Redesigning a minibinder against an Smr domain-containing protein

The target is an Smr domain-containing protein from the Terrabacteria group.

Target sequence: MRKLIDPFTVMLPHIDLHGETTMTIEYLIDSFIRDNIKLENAKVVIIHGKGSGALKNKTHEILKHNRNVSKYYIDSLNDGQTIVEINLTKL

Starting binder: SLEKIRRLKDQLRLLRRVQIAFIEEVEEIERNGEELSEEDRRKIPAWLKQFPEVREKLMRKLRAAEAQQ

A model of the two together, with the target as the first chain:
């Protein structure tokens, strides 16, 4: 049985956190989100890898506390990355 | 900004590559007689329809960004 993947996920803006540590990624994530708000991108991808889950868990902690993030979830087709929905309405 | 213009142009180029790759994947599935779930089979027309819609949205954003230059 062949499985098809949503072709448009690769079109989303992304940041790759491979090689970073849980101590360094908050600035990177916050800057990435801020930059994409300026570009009016409502959906982005954060690549954190699979590994031990440390980068994933820290990424989710950061996203949970970012006021511009309305929703985030693991990509069901690639659990090394998180899909982030940014609230572009209202200020 | 020039950065916004560059990113939009990059997205348009990527969209074309994604469209070509997707059409090739669909053609391969048909050529090889591969099985698809009913859910995935229904998604193909919807995804194909989205390519021109996404392109038009990106082009509109690009033209607006260029007008502000």
């Amino acid at each position: 049985m062949r499985k098809l993947i949503d072709p448009f996920t690769v079109m989303l803006p992304h940041i790759d956190l491979h090689g970073e540590t849980t101590m360094t990624i908050e600035y990177l994530i916050d800057s990435f989100i801020r930059d994409n708000i300026k570009l009016e991108n409502a959906k982005v991808v954060i690549i954190h890898g699979k590994g031990s889950g440390a980068l994933k868990n820290k990424t989710h902690e950061i996203l949970k506390h970012n006021r511009n993030v309305s929703k985030y979830y693991i990509d069901s087709l690639n659990d090394g990355q998180t899909i982030v929905e940014i609230n572009l309405t209202k200020l | 900004s020039l950065e916004k213009i560059r990113r939009l142009k990059d997205q348009l180029r990527l969209l074309r590559r994604v469209q070509i790759a997707f059409i090739e994947e669909v053609e391969e599935i048909e050529r090889n007689g591969e099985e698809l779930s009913e859910e995935d089979r229904r998604k193909i027309p919807a995804w194909l329809k989205q390519f021109p819609e996404v392109r038009e949205k990106l082009m509109r954003k690009l033209r607006a960004a260029e007008a502000q230059q």

All structures and binding outcomes here are computed predictions, untested by experiment.

The first step makes the substitutions F22N and E35A. F22, on the binder's first helix, rests against target P7, while E35, in the binder's loop, shares a backbone hydrogen bond with target R2. Once both are in the sequence, predicted affinity is far lower, and the starting design remains the running best. The model cannot place the variant reliably. Alanine can still make a backbone bond, so the lost aromatic ring is the likelier cause, though the pair leaves that open.

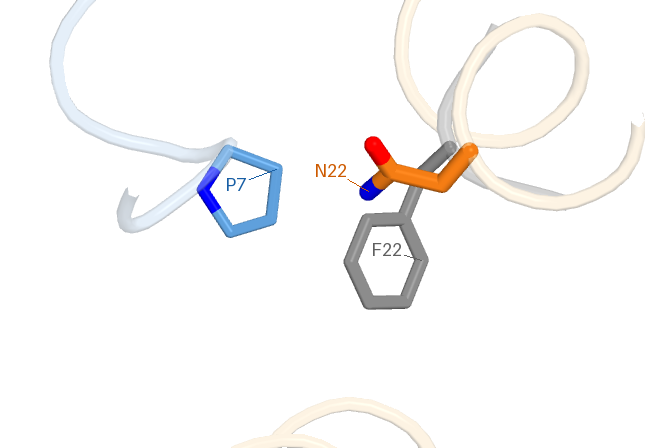
F22N overlaid on the earlier pose near target P7, with the old side chain gray, the new one orange and the target blue. In every panel, a dashed line is a polar contact in that particular model; only those that persist from model to model count as bonds in the text.

Next come Q50M and V54E, at two positions on the second helix that touch target F8. Predicted binding is down against the running best, and the bound arrangement becomes uncertain. A charged glutamate is probably a poor neighbor for a nonpolar phenyl ring.

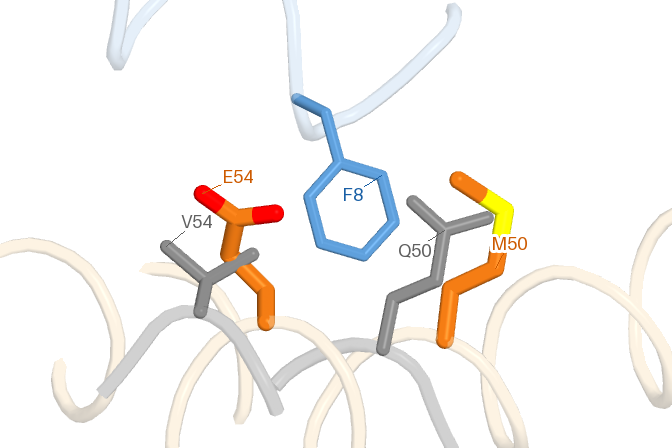
Q50M and V54E beside target F8.

V18M and E25S change the first helix, where V18 contacts target P7, V10 and M11, and E25 forms a salt bridge with target R2 and leans on target L4. From what the model says, the pair likely diminishes binding greatly. No dependable complex emerges. Serine cannot replace the charge pairing, and methionine may crowd the space that valine filled.

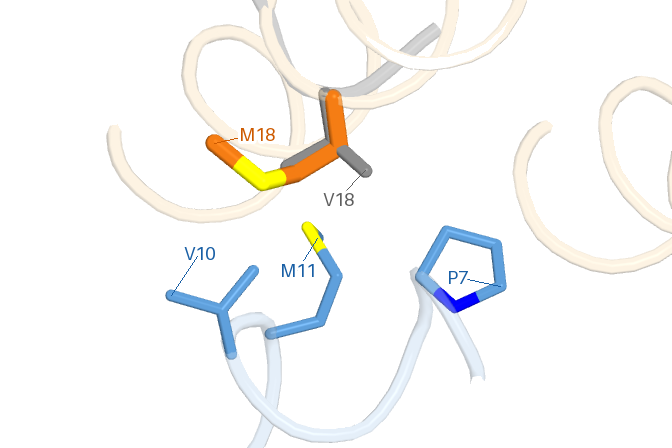
V18M overlaid on the earlier pose, with target P7, V10 and M11.

L15I and E25D alter a leucine lying against target F8 and M11 and the glutamate paired with target R2. With these in place, affinity is expected to be lower, and the binder's position is unclear. Even conservative swaps change geometry: isoleucine branches closer to the backbone, and aspartate carries its charge on a shorter arm. Either could spoil the fit.

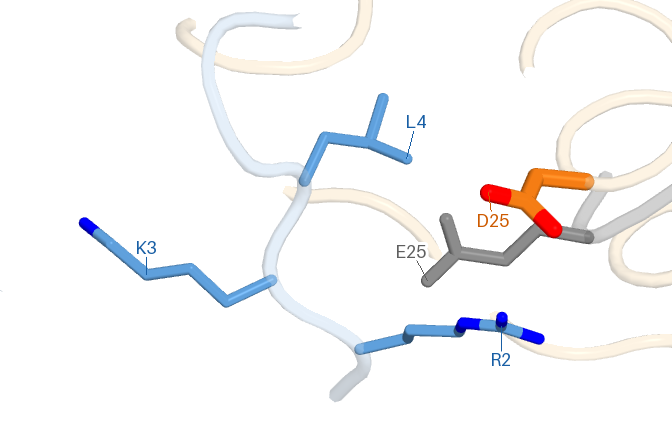
E25D beside target R2, K3 and L4.

The next step combines Q50M with F51M. Both original residues touch target F8, and F51 also meets target P7. Modelled binding is about flat, so the starting design stays. The methionines keep those same partners, although binder V18 loses target V10 and binder I29 loses target L4. Flexible nonpolar chains seem adequate here, which points to V54E as the likelier problem in the earlier pairing with Q50M.

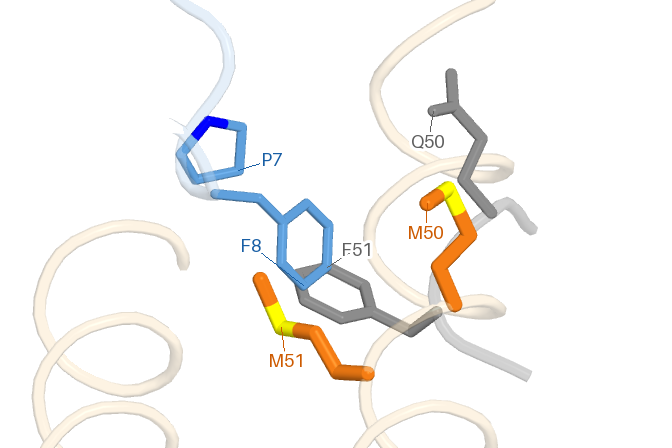
F51M and Q50M with target P7 and F8.

R7Y and W47N replace an arginine that touches target L39 and a tryptophan that spreads across target L4, I5, D6, P7 and F8. According to the model, they likely enhance binding by a large margin, and both enter the running best.

Binder Y7 keeps the contact with target L39 and adds packing and a hydrogen bond to target N41, a mixed surface suited to a ring with a hydroxyl. Binder N47 touches just target P7 and F8. Nearby, binder F22 gains target L4, while binder L15, V18 and E25 give up packing on target F8, V10 and L4, respectively. Removing the bulky tryptophan may let the target's loop settle differently, but this step cannot divide the credit.

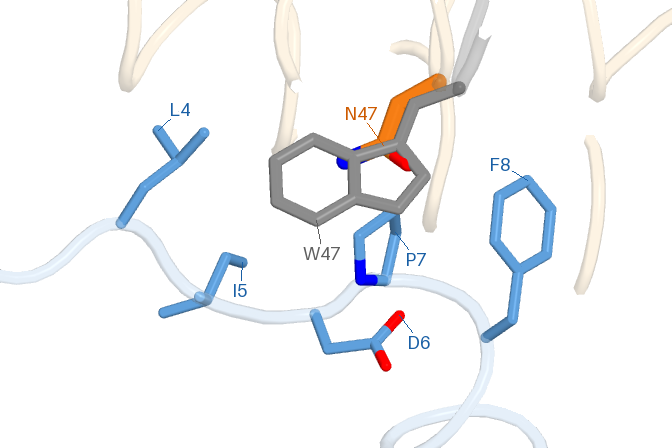
W47N along target L4, I5, D6, P7 and F8.

E34Q and F51Y follow. Binder E34 makes a salt bridge with target R2, and F51 sits against target P7 and F8. Once these substitutions are made, computed affinity is much lower, with no trustworthy structure to inspect. Glutamine gives up the negative charge, and tyrosine may push a hydroxyl into a nonpolar contact.

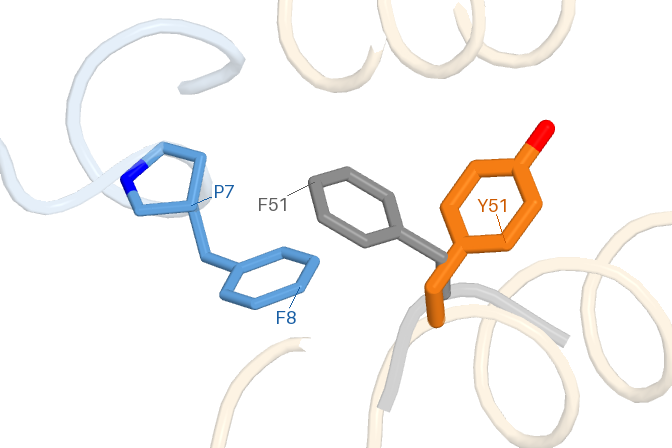
F51Y superimposed on the earlier pose, near target P7 and F8.

Y7R undoes the tyrosine at target L39 and N41, while I44R replaces an isoleucine touching target L4. Predicted binding is sharply down on the running best, and the model finds no convincing placement. Besides losing the tyrosine's interactions, the variant puts a positive charge by a target leucine, close in sequence to the target's own positive R2 and K3. Both could contribute.

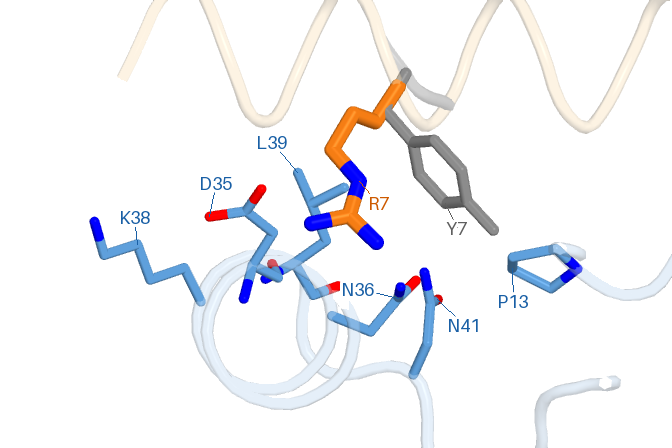
Y7R overlaid on the earlier pose, with target residues including K38, L39 and N41.

In the next step, I29M changes a residue touching target R2, and D40N changes one that contacts target L4 and hydrogen bonds to its backbone. The model suggests that they diminish binding. M29 still meets target R2 and N40 still touches target L4, but N40's hydrogen bond moves to the backbone of target R2. In the binder's loop, S37 picks up target M1, while E34 and L36 stop packing against target R2 and E35 loses its backbone bond. The target's N-terminal segment appears to have slipped along the loop.

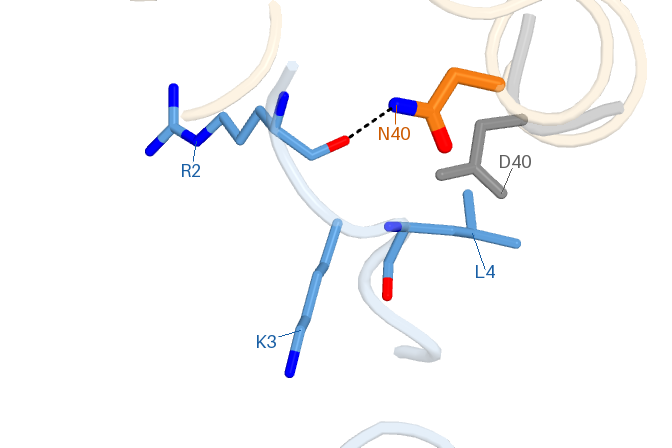
D40N with target R2, K3 and L4.

L14I and V54L exchange similar nonpolar residues, L14 facing target M11 and V54 facing target F8. With both in the sequence, predicted affinity is far lower. Yet I14 keeps target M11, L54 reaches target F8 and M11, and binder E25 regains target L4, while binder E3 loses target L39. These contacts do not explain so large a drop.

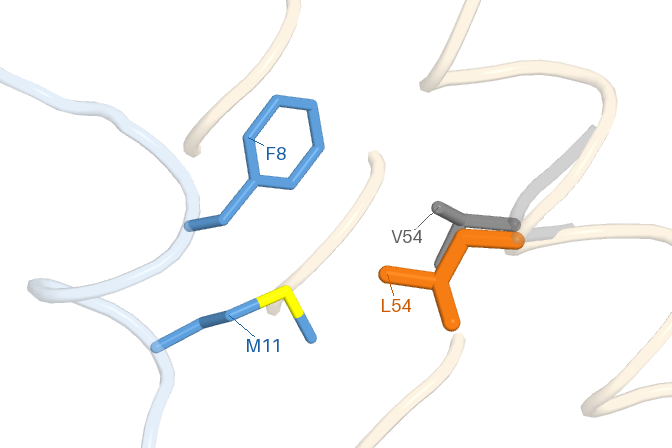
V54L beside target F8 and M11.

V18L enlarges a residue touching target P7 and M11, and K43V replaces one that only grazes target L4. Computed binding is roughly level with the running best, and neither is kept. L18 adds target V10, and V43 has no lasting partner. Binder E25 gains target L4 and binder V54 gains target M11, but the loop's packing and backbone bond with target R2 disappear. The gains and losses may cancel.

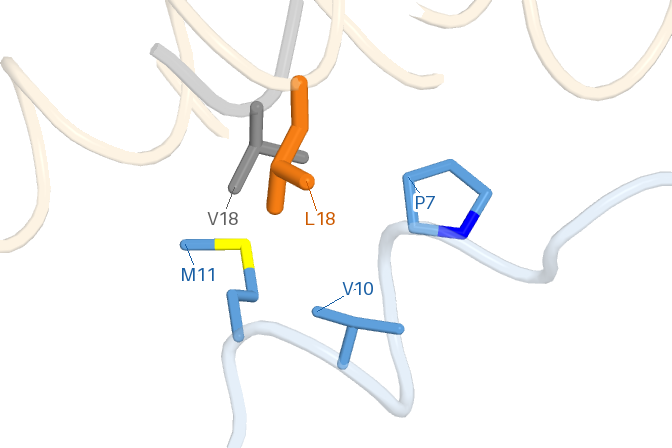
V18L with target P7, V10 and M11.

Q11E and E25M come next. Binder Q11 brushes target M11, while E25 now pairs with target R2, touches target I5 and hydrogen bonds to the I5 backbone. From what the model says, binding likely weakens greatly. E11 remains a marginal contact, M25 touches only target L4, and binder E3 loses target L39. The missing carboxylate at position 25 is a plausible cause, since methionine replaces neither of its polar interactions.

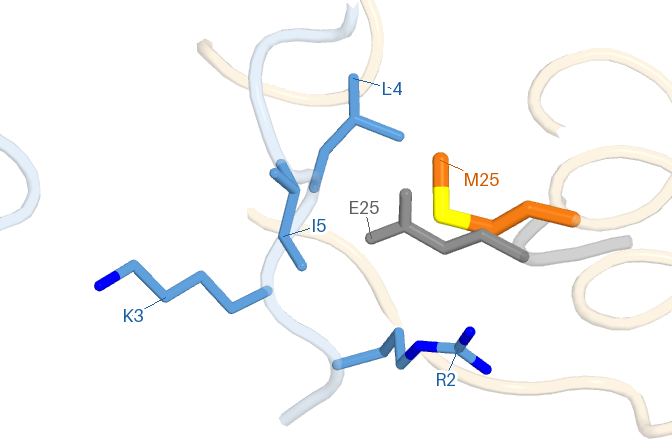
E25M beside target R2, K3, L4 and I5.

K4L and K61F replace two binder lysines. K4 lies against target E40 in a salt bridge, and K61 has no consistent contact. Once both are in, predicted affinity is higher, and this variant becomes the running best.

The binder's new L4 meets target L39, and F61 lies across target K38, L39 and E40. Binder K57 gains hydrogen bonds to target N41 and the backbone of target E40, and binder E25 regains target L4. In exchange, binder E3 and Y7 leave target L39, and Y7 loses its hydrogen bond to target N41. Nonpolar cover around target L39, helped by the new bonds, may be worth more than a salt bridge that competes with water.

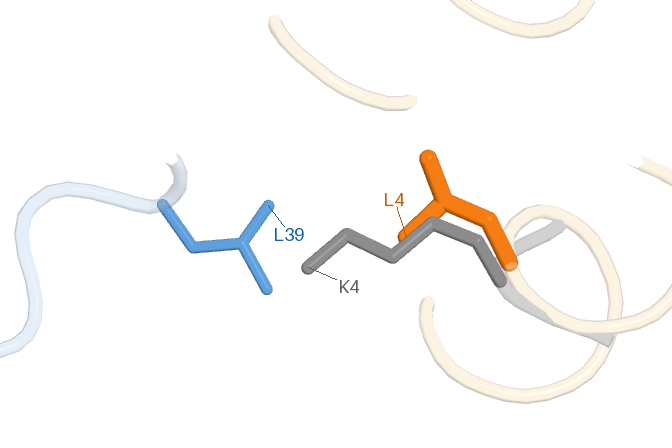
K4L near target L39, with the old binder overlaid on the new pose.

E35N and K57Q alter the loop residue bonded to the backbone of target R2 and the lysine bonded to target E40 and N41. Expected binding is far down against the running best, and the complex cannot be modelled with confidence. Asparagine retains the backbone groups, so suspicion falls more on glutamine, which lacks lysine's reach and its positive charge beside an acidic target residue.

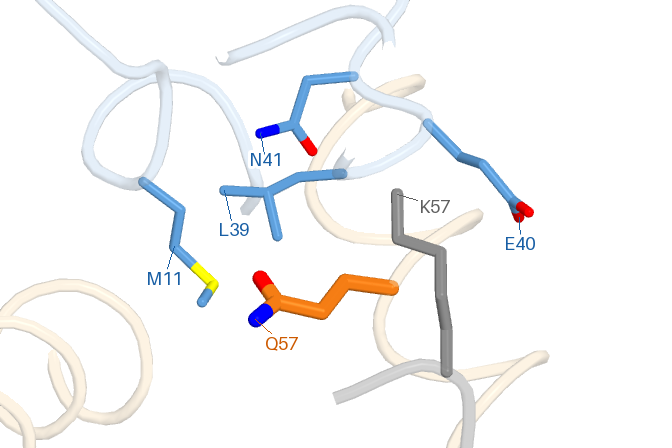
K57Q overlaid on the earlier pose, with target M11, L39, E40 and N41.

L36E changes a loop leucine resting on target R2, and N47W restores tryptophan where asparagine touches target P7 and F8. The model indicates a large loss of binding and offers no reliable arrangement. Glutamate might seem a natural partner for arginine, but leucine may serve by covering the nonpolar part of that side chain. The returning tryptophan could also be responsible.

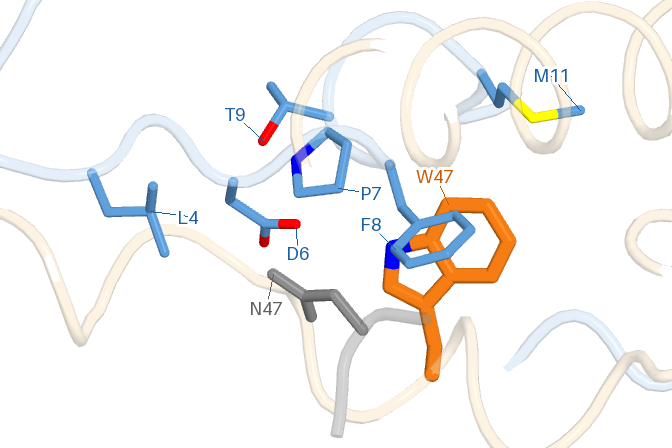
N47W superimposed on the earlier pose, with target residues including L4, D6, P7 and F8.

N47W is then paired with F61K, reverting both the asparagine at target P7 and F8 and the ring on target K38, L39 and E40. With these in the sequence, modelled affinity is much lower. W47 again spans target L4 through F8, while K61 only skims target E40. Binder E3 and Y7 recover their earlier contacts, but F22 loses target L4, and Q11 and E25 lose hydrogen bonds to the backbones of target M11 and I5. Tryptophan's broad footprint may come at its neighbors' expense, though its effect cannot be separated from losing F61.

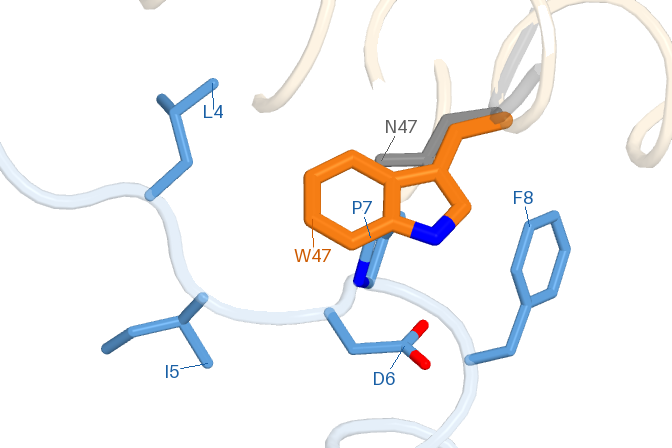
N47W along target L4 through F8, with the old binder overlaid on the new pose.

E25S and L36M both change partners of target R2, with E25 also touching target L4 and bonding to the backbone of target I5. Predicted binding is steeply down on the running best. S25 hardly reaches target L4, and M36 finds no stable contact. Binder E34's packing and E35's backbone bond with target R2 vanish, as does binder L4's contact with target L39. The hold on the target's N-terminus probably depends on several residues supporting one another.

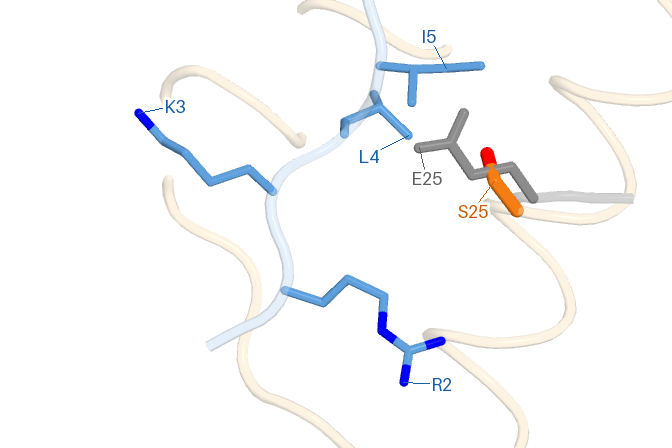
E25S with target R2, K3, L4 and I5.

Q11A and L14N change the middle of the interface. Binder Q11 now packs against target M11 and bonds to its backbone, and L14 covers target V10 and M11. By the model's account, the pair likely reduces binding greatly. A11 loses steady contact and N14 only brushes target M11. Binder V18 picks up target V10 and M11, while I44 loses target L4. Alanine has no side-chain hydrogen bond to offer, and asparagine is probably too polar for this greasy patch.

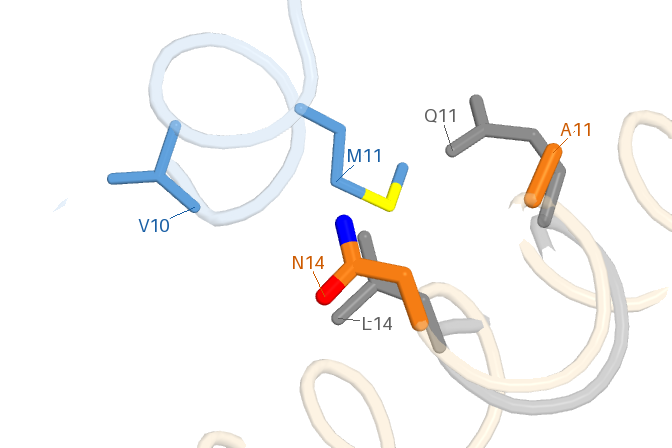
L14N and Q11A beside target V10 and M11.

E25D and E28I change two glutamates that form salt bridges with target R2, E25 also engaging target L4 and I5. Once they are in, affinity is predicted to be far lower, and the binder's placement is uncertain. Shortening one acid and removing the other plausibly leaves the arginine poorly held.

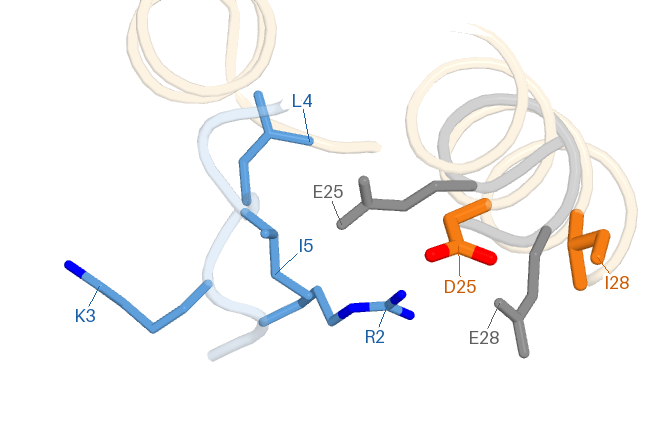
E25D and E28I overlaid on the earlier pose, with target R2, K3, L4 and I5.

The best design overall carries K4L, R7Y, W47N and K61F. Its interface is modelled with confidence, and its predicted binding is far better than the starting design's.

Final binder: SLELIRYLKDQLRLLRRVQIAFIEEVEEIERNGEELSEEDRRKIPANLKQFPEVREKLMRFLRAAEAQQ

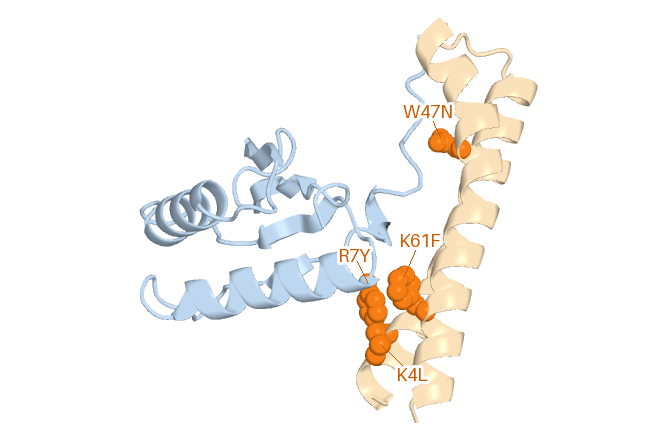
The final complex, with the target pale blue, the binder pale orange and the side chains changed from the start as orange spheres.

The predictions favor a binder that holds three parts of this target, though paired substitutions make each position's preference an inference. Around target R2, L4 and I5, they favor glutamates at binder positions 25, 28 and 34, aspartate at 40, a backbone bond from 35, and nonpolar support from I29, L36 and I44. Position 25 seems to need both charge and reach, since every variant with serine, aspartate or methionine there fares worse.

Over target P7, F8, V10 and M11, they favor nonpolar side chains at binder positions 14, 15, 18, 22 and 51, with Q11 bonding to the target backbone and a compact asparagine at 47. Leucine at 18 and methionines at 50 and 51 appear tolerated. At target K38 through N41, they favor binder L4 and F61 for packing, K57 for hydrogen bonds, and R60 for a salt bridge to target E40. Binder Y7 stays in the sequence, but its role in the final interface is unclear.

The predictions argue against tryptophan at binder position 47, new charges or polar groups facing the target's nonpolar residues, and changes that loosen the hold on target R2.